Mutating a nanobody against a YhcH/YjgK/YiaL family protein

The target was a YhcH/YjgK/YiaL family protein from the Bacteroidota/Chlorobiota group.

Target sequence: MTFLGGHDLTTLEAGRHDIDGDRLYAIVADDSARDDVNPLEAHRAYIDVQLAVTGSFPVLWRPLETCTMLRADYAADSDIILYDDMPSSLILLEPGTALVLHPNDAHAPQPPDVAVRKIVFKVSVKL

Starting nanobody, numbered sequentially along the chain: EVQLVESGGGLVQAGGSLRLSCVASGIDVRYSILAWYRQPPGNERDWVATIVVKYTRYADSVKGRFTVSRDNAKNTLYLQMNSLEPEDTATYYCWDTDNKIWGQGTLVTVSS

Here is the predicted structure of the unmutated complex.
């Protein structure tokens, strides 16, 4: 992936960075401690590759096929469906590690305890 | 090795309060999916409450009366039980969802 080799990830501007148009792009985000809780979400058009650049944050996970408590039905413009189901697993995503989330992976990145920089690569399932 | 040790159970009159503790080792309660279950005499274990990060969820039968919390520094999970009823009589267990580990339980008896 030439994007990772071509950039200092700690100094990239936050927001969307196109790598191959809508087929592959990155979202660079700086996130901080918050009191809110993110519900489980799933995507249909994209695979998420979530990377912790600085700091660590928890990602809640559950197999999509086991989700039964619909919170918000699928919205094509955001590529998001939301569920109120309890997670079955928690993954602590640490700096220099990545988590690959397929459309059948319901997941919820949670606010960190301390400020983090993260990158979400969006990889279209249609190539 | 993951271990969970509950304490704080006892005899209390209806309307009273108790606080249960679950001291954990081998995990970090901050980044664990932890729950309380209870087993009434002669019955199966019933889910009571779950905590994960800042998310909490309660069984309808205890909502508004019970509060789950944790102390990250002491690596301890708590269950504050208020307005206790005789139907709350049970052995209360701490549960680690990821590792599938039960504590040994602590008995709560609520007398009328």
């Amino acid at each position: 992936m030439t994007f990772l080799g071509g950039h200092d990830l700690t100094t990239l501007e936050a927001g969307r960075h196109d790598i191959d148009g809508d087929r592959l792009y990155a979202i660079v985000a700086d996130d901080s401690a918050r009191d809110d809780v993110n519900p489980l979400e799933a995507h249909r058009a994209y695979i998420d590759v979530q990377l912790a650049v600085t700091g660590s944050f928890p990602v809640l996970w559950r197999p999509l096929e086991t989700c039964t408590m619909l919170r918000a039905d699928y919205a094509a413009d955001s590529d998001i469906i939301l569920y109120d189901d309890m997670p079955s697993s928690l993954i602590l995503l640490e700096p220099g590690t990545a988590l690959v989330l397929h459309p059948n992976d319901a997941h919820a990145p949670q606010p960190p305890d301390v400020a983090v920089r993260k990158i979400v690569f969006k990889v279209s399932v249609k190539l | 090795e993951v271990q969970l040790v509950e304490s704080g159970g006892g005899l209390v009159q209806a309307g009273g309060s108790l606080r249960l503790s679950c001291v954990a080792s081998g995990i970090d309660v901050r980044y664990s999916i932890l729950a309380w279950y209870r087993q009434p005499p002669g019955n199966e274990r019933d889910w009571v409450a779950t905590i994960v990060v800042k998310y909490t969820r309660y069984a309808d039968s205890v909502k508004g009366r019970f509060t789950v919390s944790r102390d990250n520094a002491k690596n301890t999970l708590y269950l504050q039980m208020n307005s206790l009823e005789p139907e709350d009589t049970a052995t209360y267990y701490c549960w680690d969802t990821d590792n599938k580990i039960w504590g040994q339980g602590t008995l709560v008896t609520v007398s009328s």

All structures and effects on binding were computed, not measured in an experiment.

1. Once Y31H was introduced into CDR1, the predicted interaction with the target stayed about the same. Tyrosine had rested against target P58 and L92 and hydrogen-bonded to D113, whereas histidine kept only L92. The other two contacts apparently were dispensable here. The starting design remained the parent sequence.

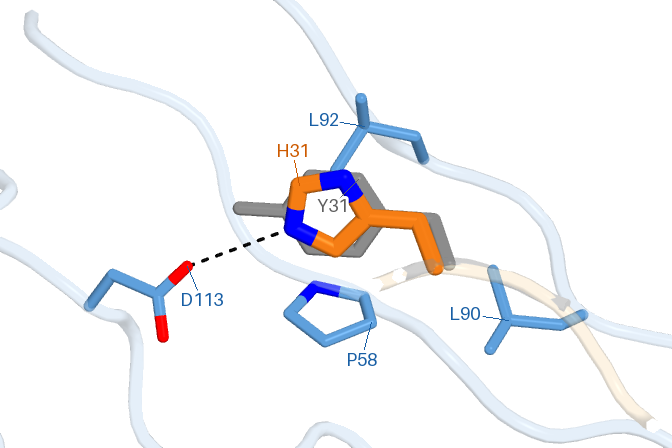
Y31H near target P58, L90, L92 and D113, with the old side chain gray, the new one orange and target residues blue. Throughout, dashed lines are the polar contacts of just the one model drawn; a bond that most other predictions lack is treated as absent in the text.

2. With I33V in CDR1, the nanobody became a weaker binder in the prediction. Isoleucine had lain along target P87, S88, S89 and L90, where a loop runs into a strand. Valine, one carbon smaller, reached only S89, which suggested that covering this stretch mattered. I33 was retained.

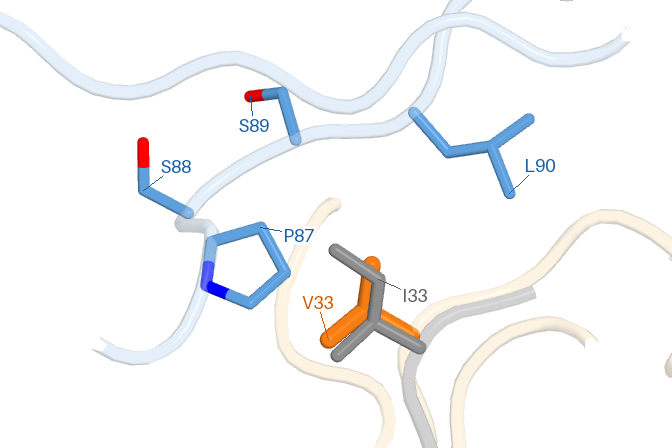
I33V beside target P87, S88, S89 and L90.

3. Binding was modelled for Y31L, which hurt it, so Y31 stayed. Leucine touched target L92 but lost P58 and D113, just as histidine had, so the contacts did not explain the different outcomes. A flat ring with some polarity may have suited this site better than a branched hydrocarbon.

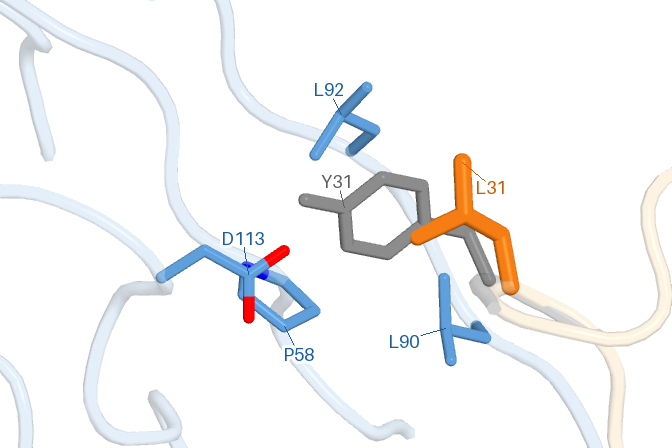
Y31L near target P58, L90, L92 and D113.

4. Once V53Y in CDR2 and D98Q in CDR3 were introduced, the computed interaction strengthened. Y53 kept valine's contacts with target P58 and Q110 and reached further, hydrogen-bonding to the P111 backbone and to both backbone and side chain of D113. Binder K54 gained a salt bridge to that aspartate. Binder Q98 gave up a hydrogen bond to target S89, kept the one to the L90 backbone and lay against both residues. Neither mutation could be credited alone, and both entered the parent sequence.

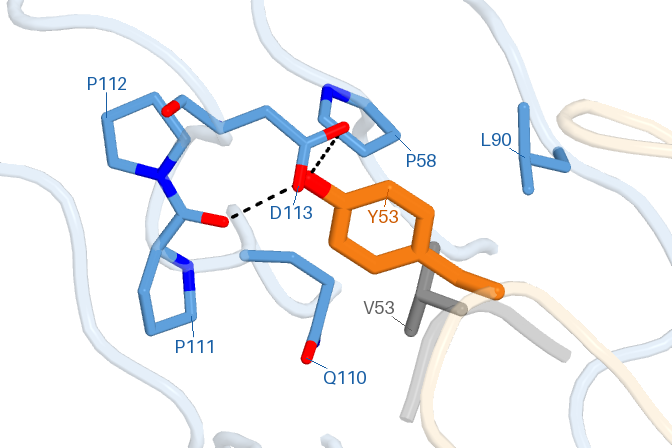
V53Y among target P58, Q110, P111 and D113.

5. With Y31R and the CDR2 mutation R57T, the nanobody was predicted to become a much weaker binder. R31 formed a salt bridge with target E94 but left P58, while T57 still touched target M86. Target D113 also lost its backbone hydrogen bond with binder Y53 and its salt bridge with binder K54. The new charge pair apparently could not offset the losses, and both mutations were dropped.

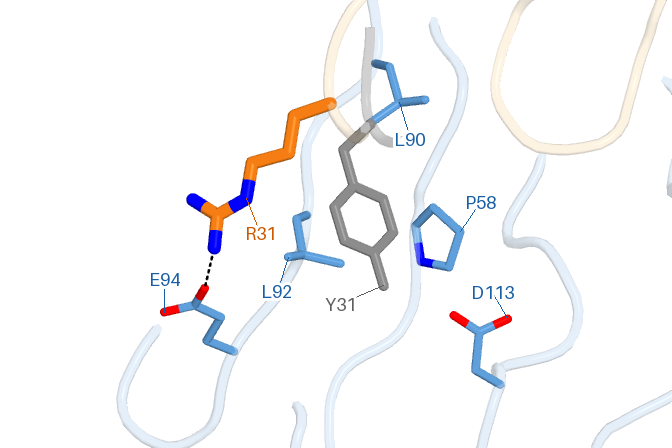
Y31R near target P58, L92, E94 and D113.

6. Binding was computed for V52W in CDR2, which helped it. Valine had touched only target P87, while the broad indole spanned L60, M86 and P87. Binder Y55 also gained a hydrogen bond to target Q110. Covering the hydrophobic patch probably outweighed the contacts lost between binder Y53 and target D113, and between binder K54 and target D35. This variant became the parent sequence.

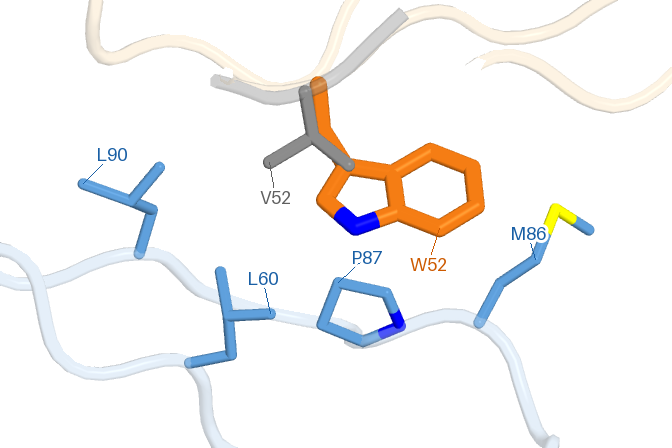
V52W beside target L60, M86, P87 and L90.

7. Once Y53G and the CDR3 mutation K100P were introduced, the modelled interaction weakened sharply. Glycine gave up tyrosine's contacts with target P58, Q110 and P111, and binder Y55 lost its hydrogen bonds to target N38 and Q110. Binder position 100 made no lasting contact as either residue, though proline could have altered the loop. Neither mutation was kept.

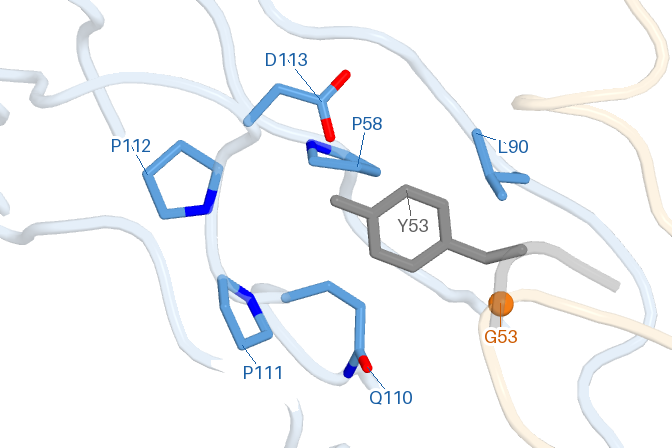
Y53G among target P58, Q110, P111 and D113.

8. With T50W in CDR2, the nanobody was expected to be a far weaker binder. Threonine had sat against target M86, but the variant could not be placed reliably, so its contacts were unknown. There may simply have been no room for an indole. T50 stayed.

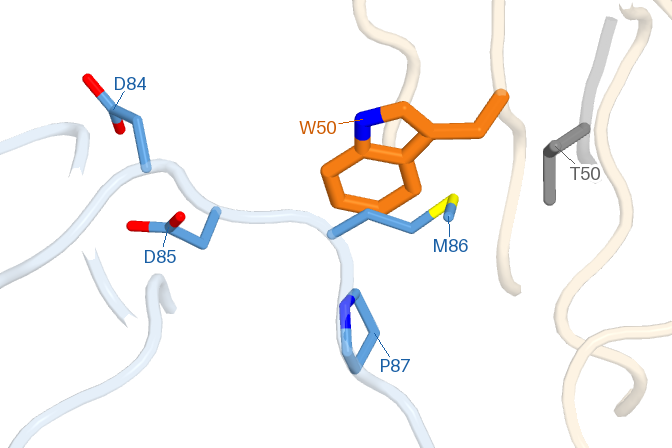
T50W near target D84, D85, M86 and P87.

9. Y53G was evaluated alone and hurt predicted binding badly, so it was discarded. The contacts with target P58, Q110 and the P111 backbone disappeared again, and binder Y31 came away from P58. Removing this side chain was therefore enough for a large loss without K100P.

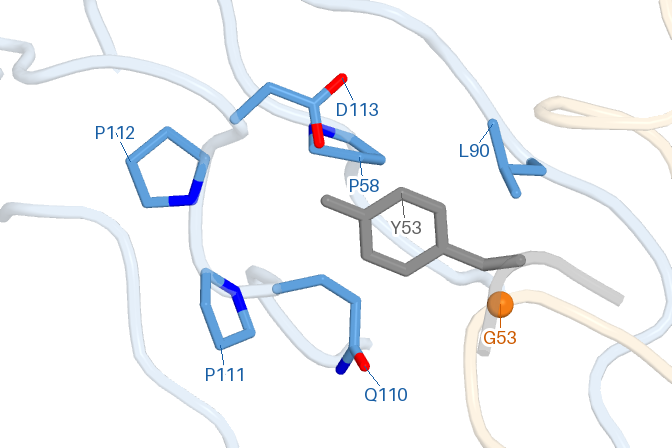
Y53G with target P58, L90, Q110 and P111.

10. Once Y53D was introduced, the predicted interaction weakened. Aspartate only grazed target P58, L90 and Q110, and binder Y31 lost hold of target P58 and D113. A short, charged side chain was probably a poor substitute for a ring on this partly nonpolar surface. The parent sequence was unchanged.

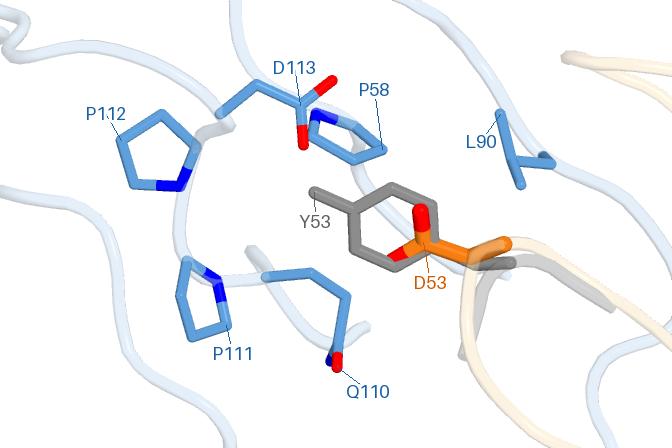
Y53D among target P58, L90, Q110 and D113.

11. With K54Y in CDR2, the nanobody became a weaker binder in the model, and K54 was retained. Lysine had only brushed target R34 and D113 in the parent sequence. Tyrosine hydrogen-bonded to D113, but binder Y55 lost its bond to the target N38 backbone. Removing a positive charge near target D35 and D113 may also have been costly.

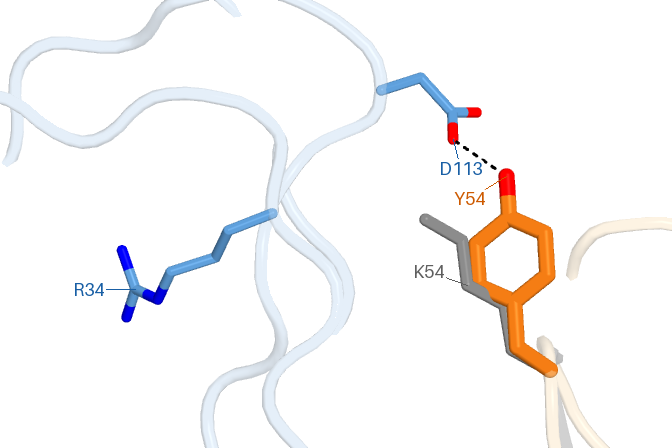
K54Y near target R34 and D113.

12. Binding was modelled for Y31D with I33L, which hurt it greatly. D31 lost target P58 and D113 and scarcely reached L90 and L92, while L33 kept target P87 through S89 but lost L90. Several CDR2 contacts shifted too. A carboxylate beside two leucines was plausibly unfavorable, but the two effects could not be separated. Neither mutation was carried forward.

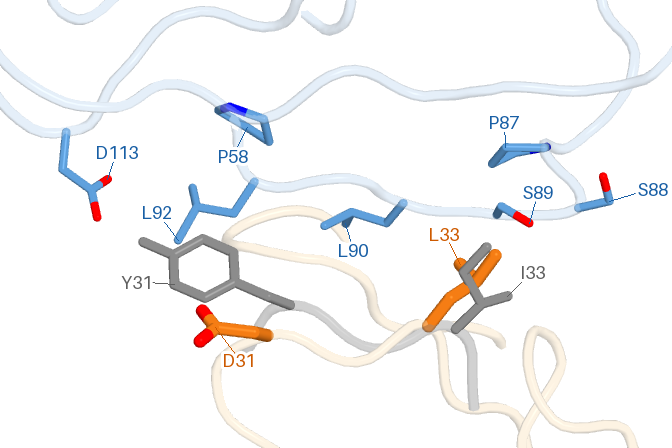
Y31D and I33L near target P58, P87, S89, L90, L92 and D113.

13. Once T97S and Q98P were introduced into CDR3, the computed interaction became far weaker. S97 gained a hydrogen bond to the target S88 backbone, but P98 lost the one to the L90 backbone, and binder Y31 and I33 also shed contacts. Proline cannot donate a hydrogen bond and restricts the backbone, which may have disturbed the fit along this strand. The pair was dropped.

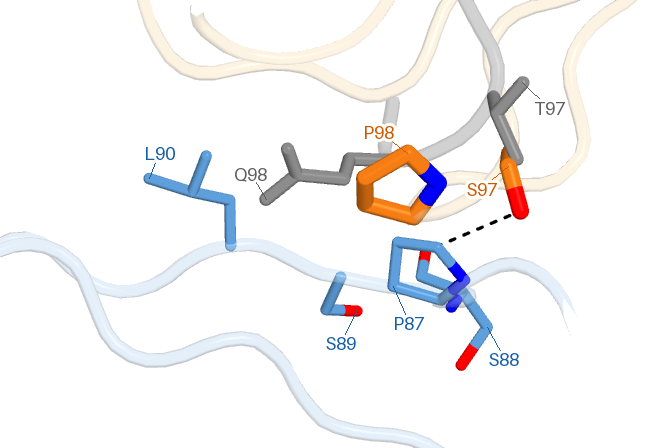
T97S and Q98P beside target P87, S88, S89 and L90.

14. With I33R and Y53Q, the nanobody was predicted to be a much weaker binder, and the parent sequence stood. No dependable arrangement of the complex emerged to explain why. The mutations replaced side chains that had covered target P87 through L90 and target P58 and Q110, so either could have contributed.

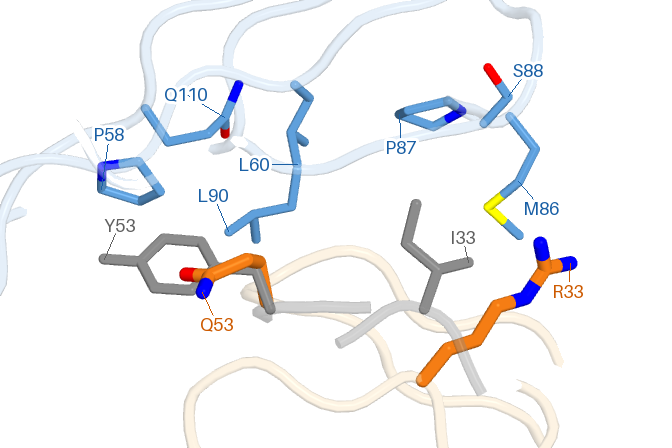
I33R and Y53Q near target P58, P87, S88, L90 and Q110.

15. Binding was computed for Y53F, which hurt it. Phenylalanine still lay against target P58, Q110 and P111, but lacked the hydrogen bond to the P111 backbone, and binder Y31 lost P58. This suggested that the hydroxyl contributed something beyond the ring's packing. Y53 stayed.

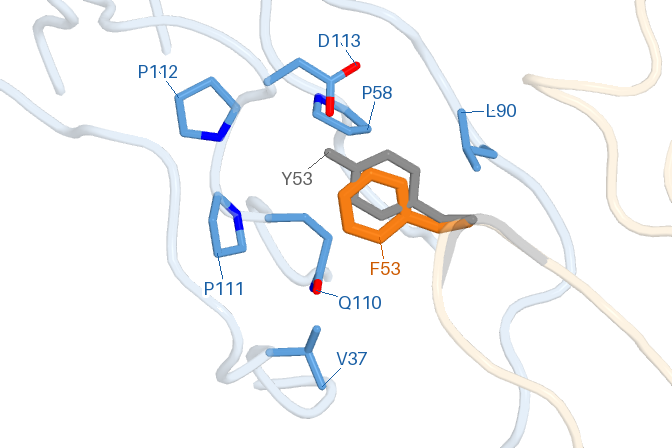
Y53F among target P58, Q110, P111 and D113.

16. Once Y53A was introduced, the modelled interaction weakened greatly, and the mutation was discarded. Alanine lost tyrosine's contacts and merely skimmed target L90, while binder Y31 lost target P58 and binder Y55 lost its bond to target Q110. Like glycine, alanine seemed too small to fill the site or support its neighbors.

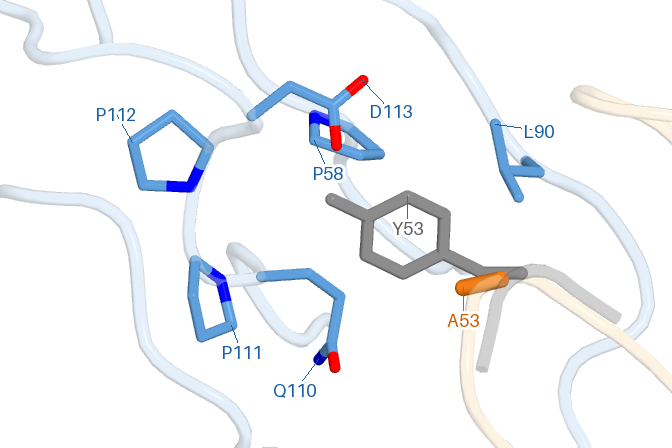
Y53A among target P58, L90, Q110 and P111.

17. With Y55S in CDR2, the nanobody was predicted to become a tighter binder. Tyrosine had leaned on target V37 and Q110 and hydrogen-bonded to Q110 and the N38 backbone, whereas serine hardly reached V37. However, binder Y53 regained its packing and backbone hydrogen bond with target D113, and binder Q98 settled against target L90. The smaller residue may have let these others seat better. Y55S was kept.

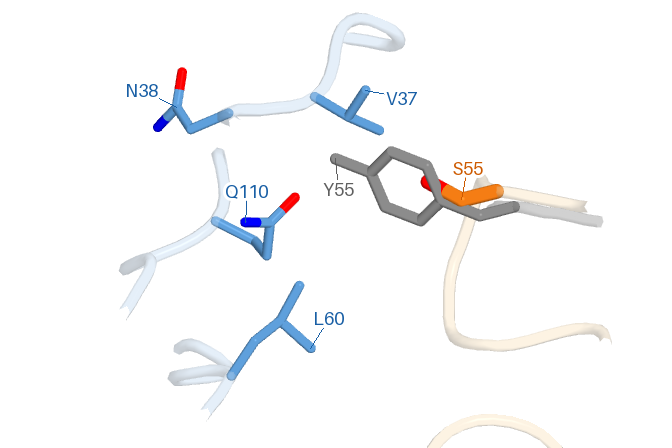
Y55S near target V37, N38, L60 and Q110.

The best design carried V52W, V53Y, Y55S and D98Q. Its interface was modelled with confidence, and its predicted binding was far better than that of the starting nanobody.

Final sequence: EVQLVESGGGLVQAGGSLRLSCVASGIDVRYSILAWYRQPPGNERDWVATIWYKSTRYADSVKGRFTVSRDNAKNTLYLQMNSLEPEDTATYYCWDTQNKIWGQGTLVTVSS

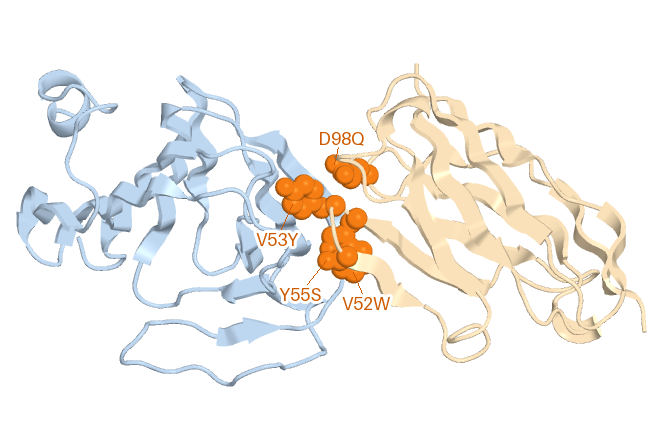
The final complex, with the target pale blue, the binder pale orange and the side chains from V52W, V53Y, Y55S and D98Q as orange spheres.

Against this target, the predictions favored two aromatic residues in CDR2: tryptophan at 52 over target L60, M86 and P87, and tyrosine at 53, packing against target P58 and Q110 and hydrogen-bonding to P111 and D113. Around them, they favored lysine at 54 near target D35 and D113, a small serine at 55, and threonine over tryptophan at 50, which joined binder W47 and R57 around target M86. Along target P87 through L92, they favored isoleucine at binder position 33, tyrosine or histidine at 31, and a residue at 98, such as glutamine, able to hydrogen-bond to the target L90 backbone.

The predictions argued against shrinking binder I33, replacing Y53 even with phenylalanine, and placing leucine at 31 or tyrosine at 54. Charged residues at 31 or 33 and proline at 98 also looked worth avoiding, although each was tried only alongside another mutation.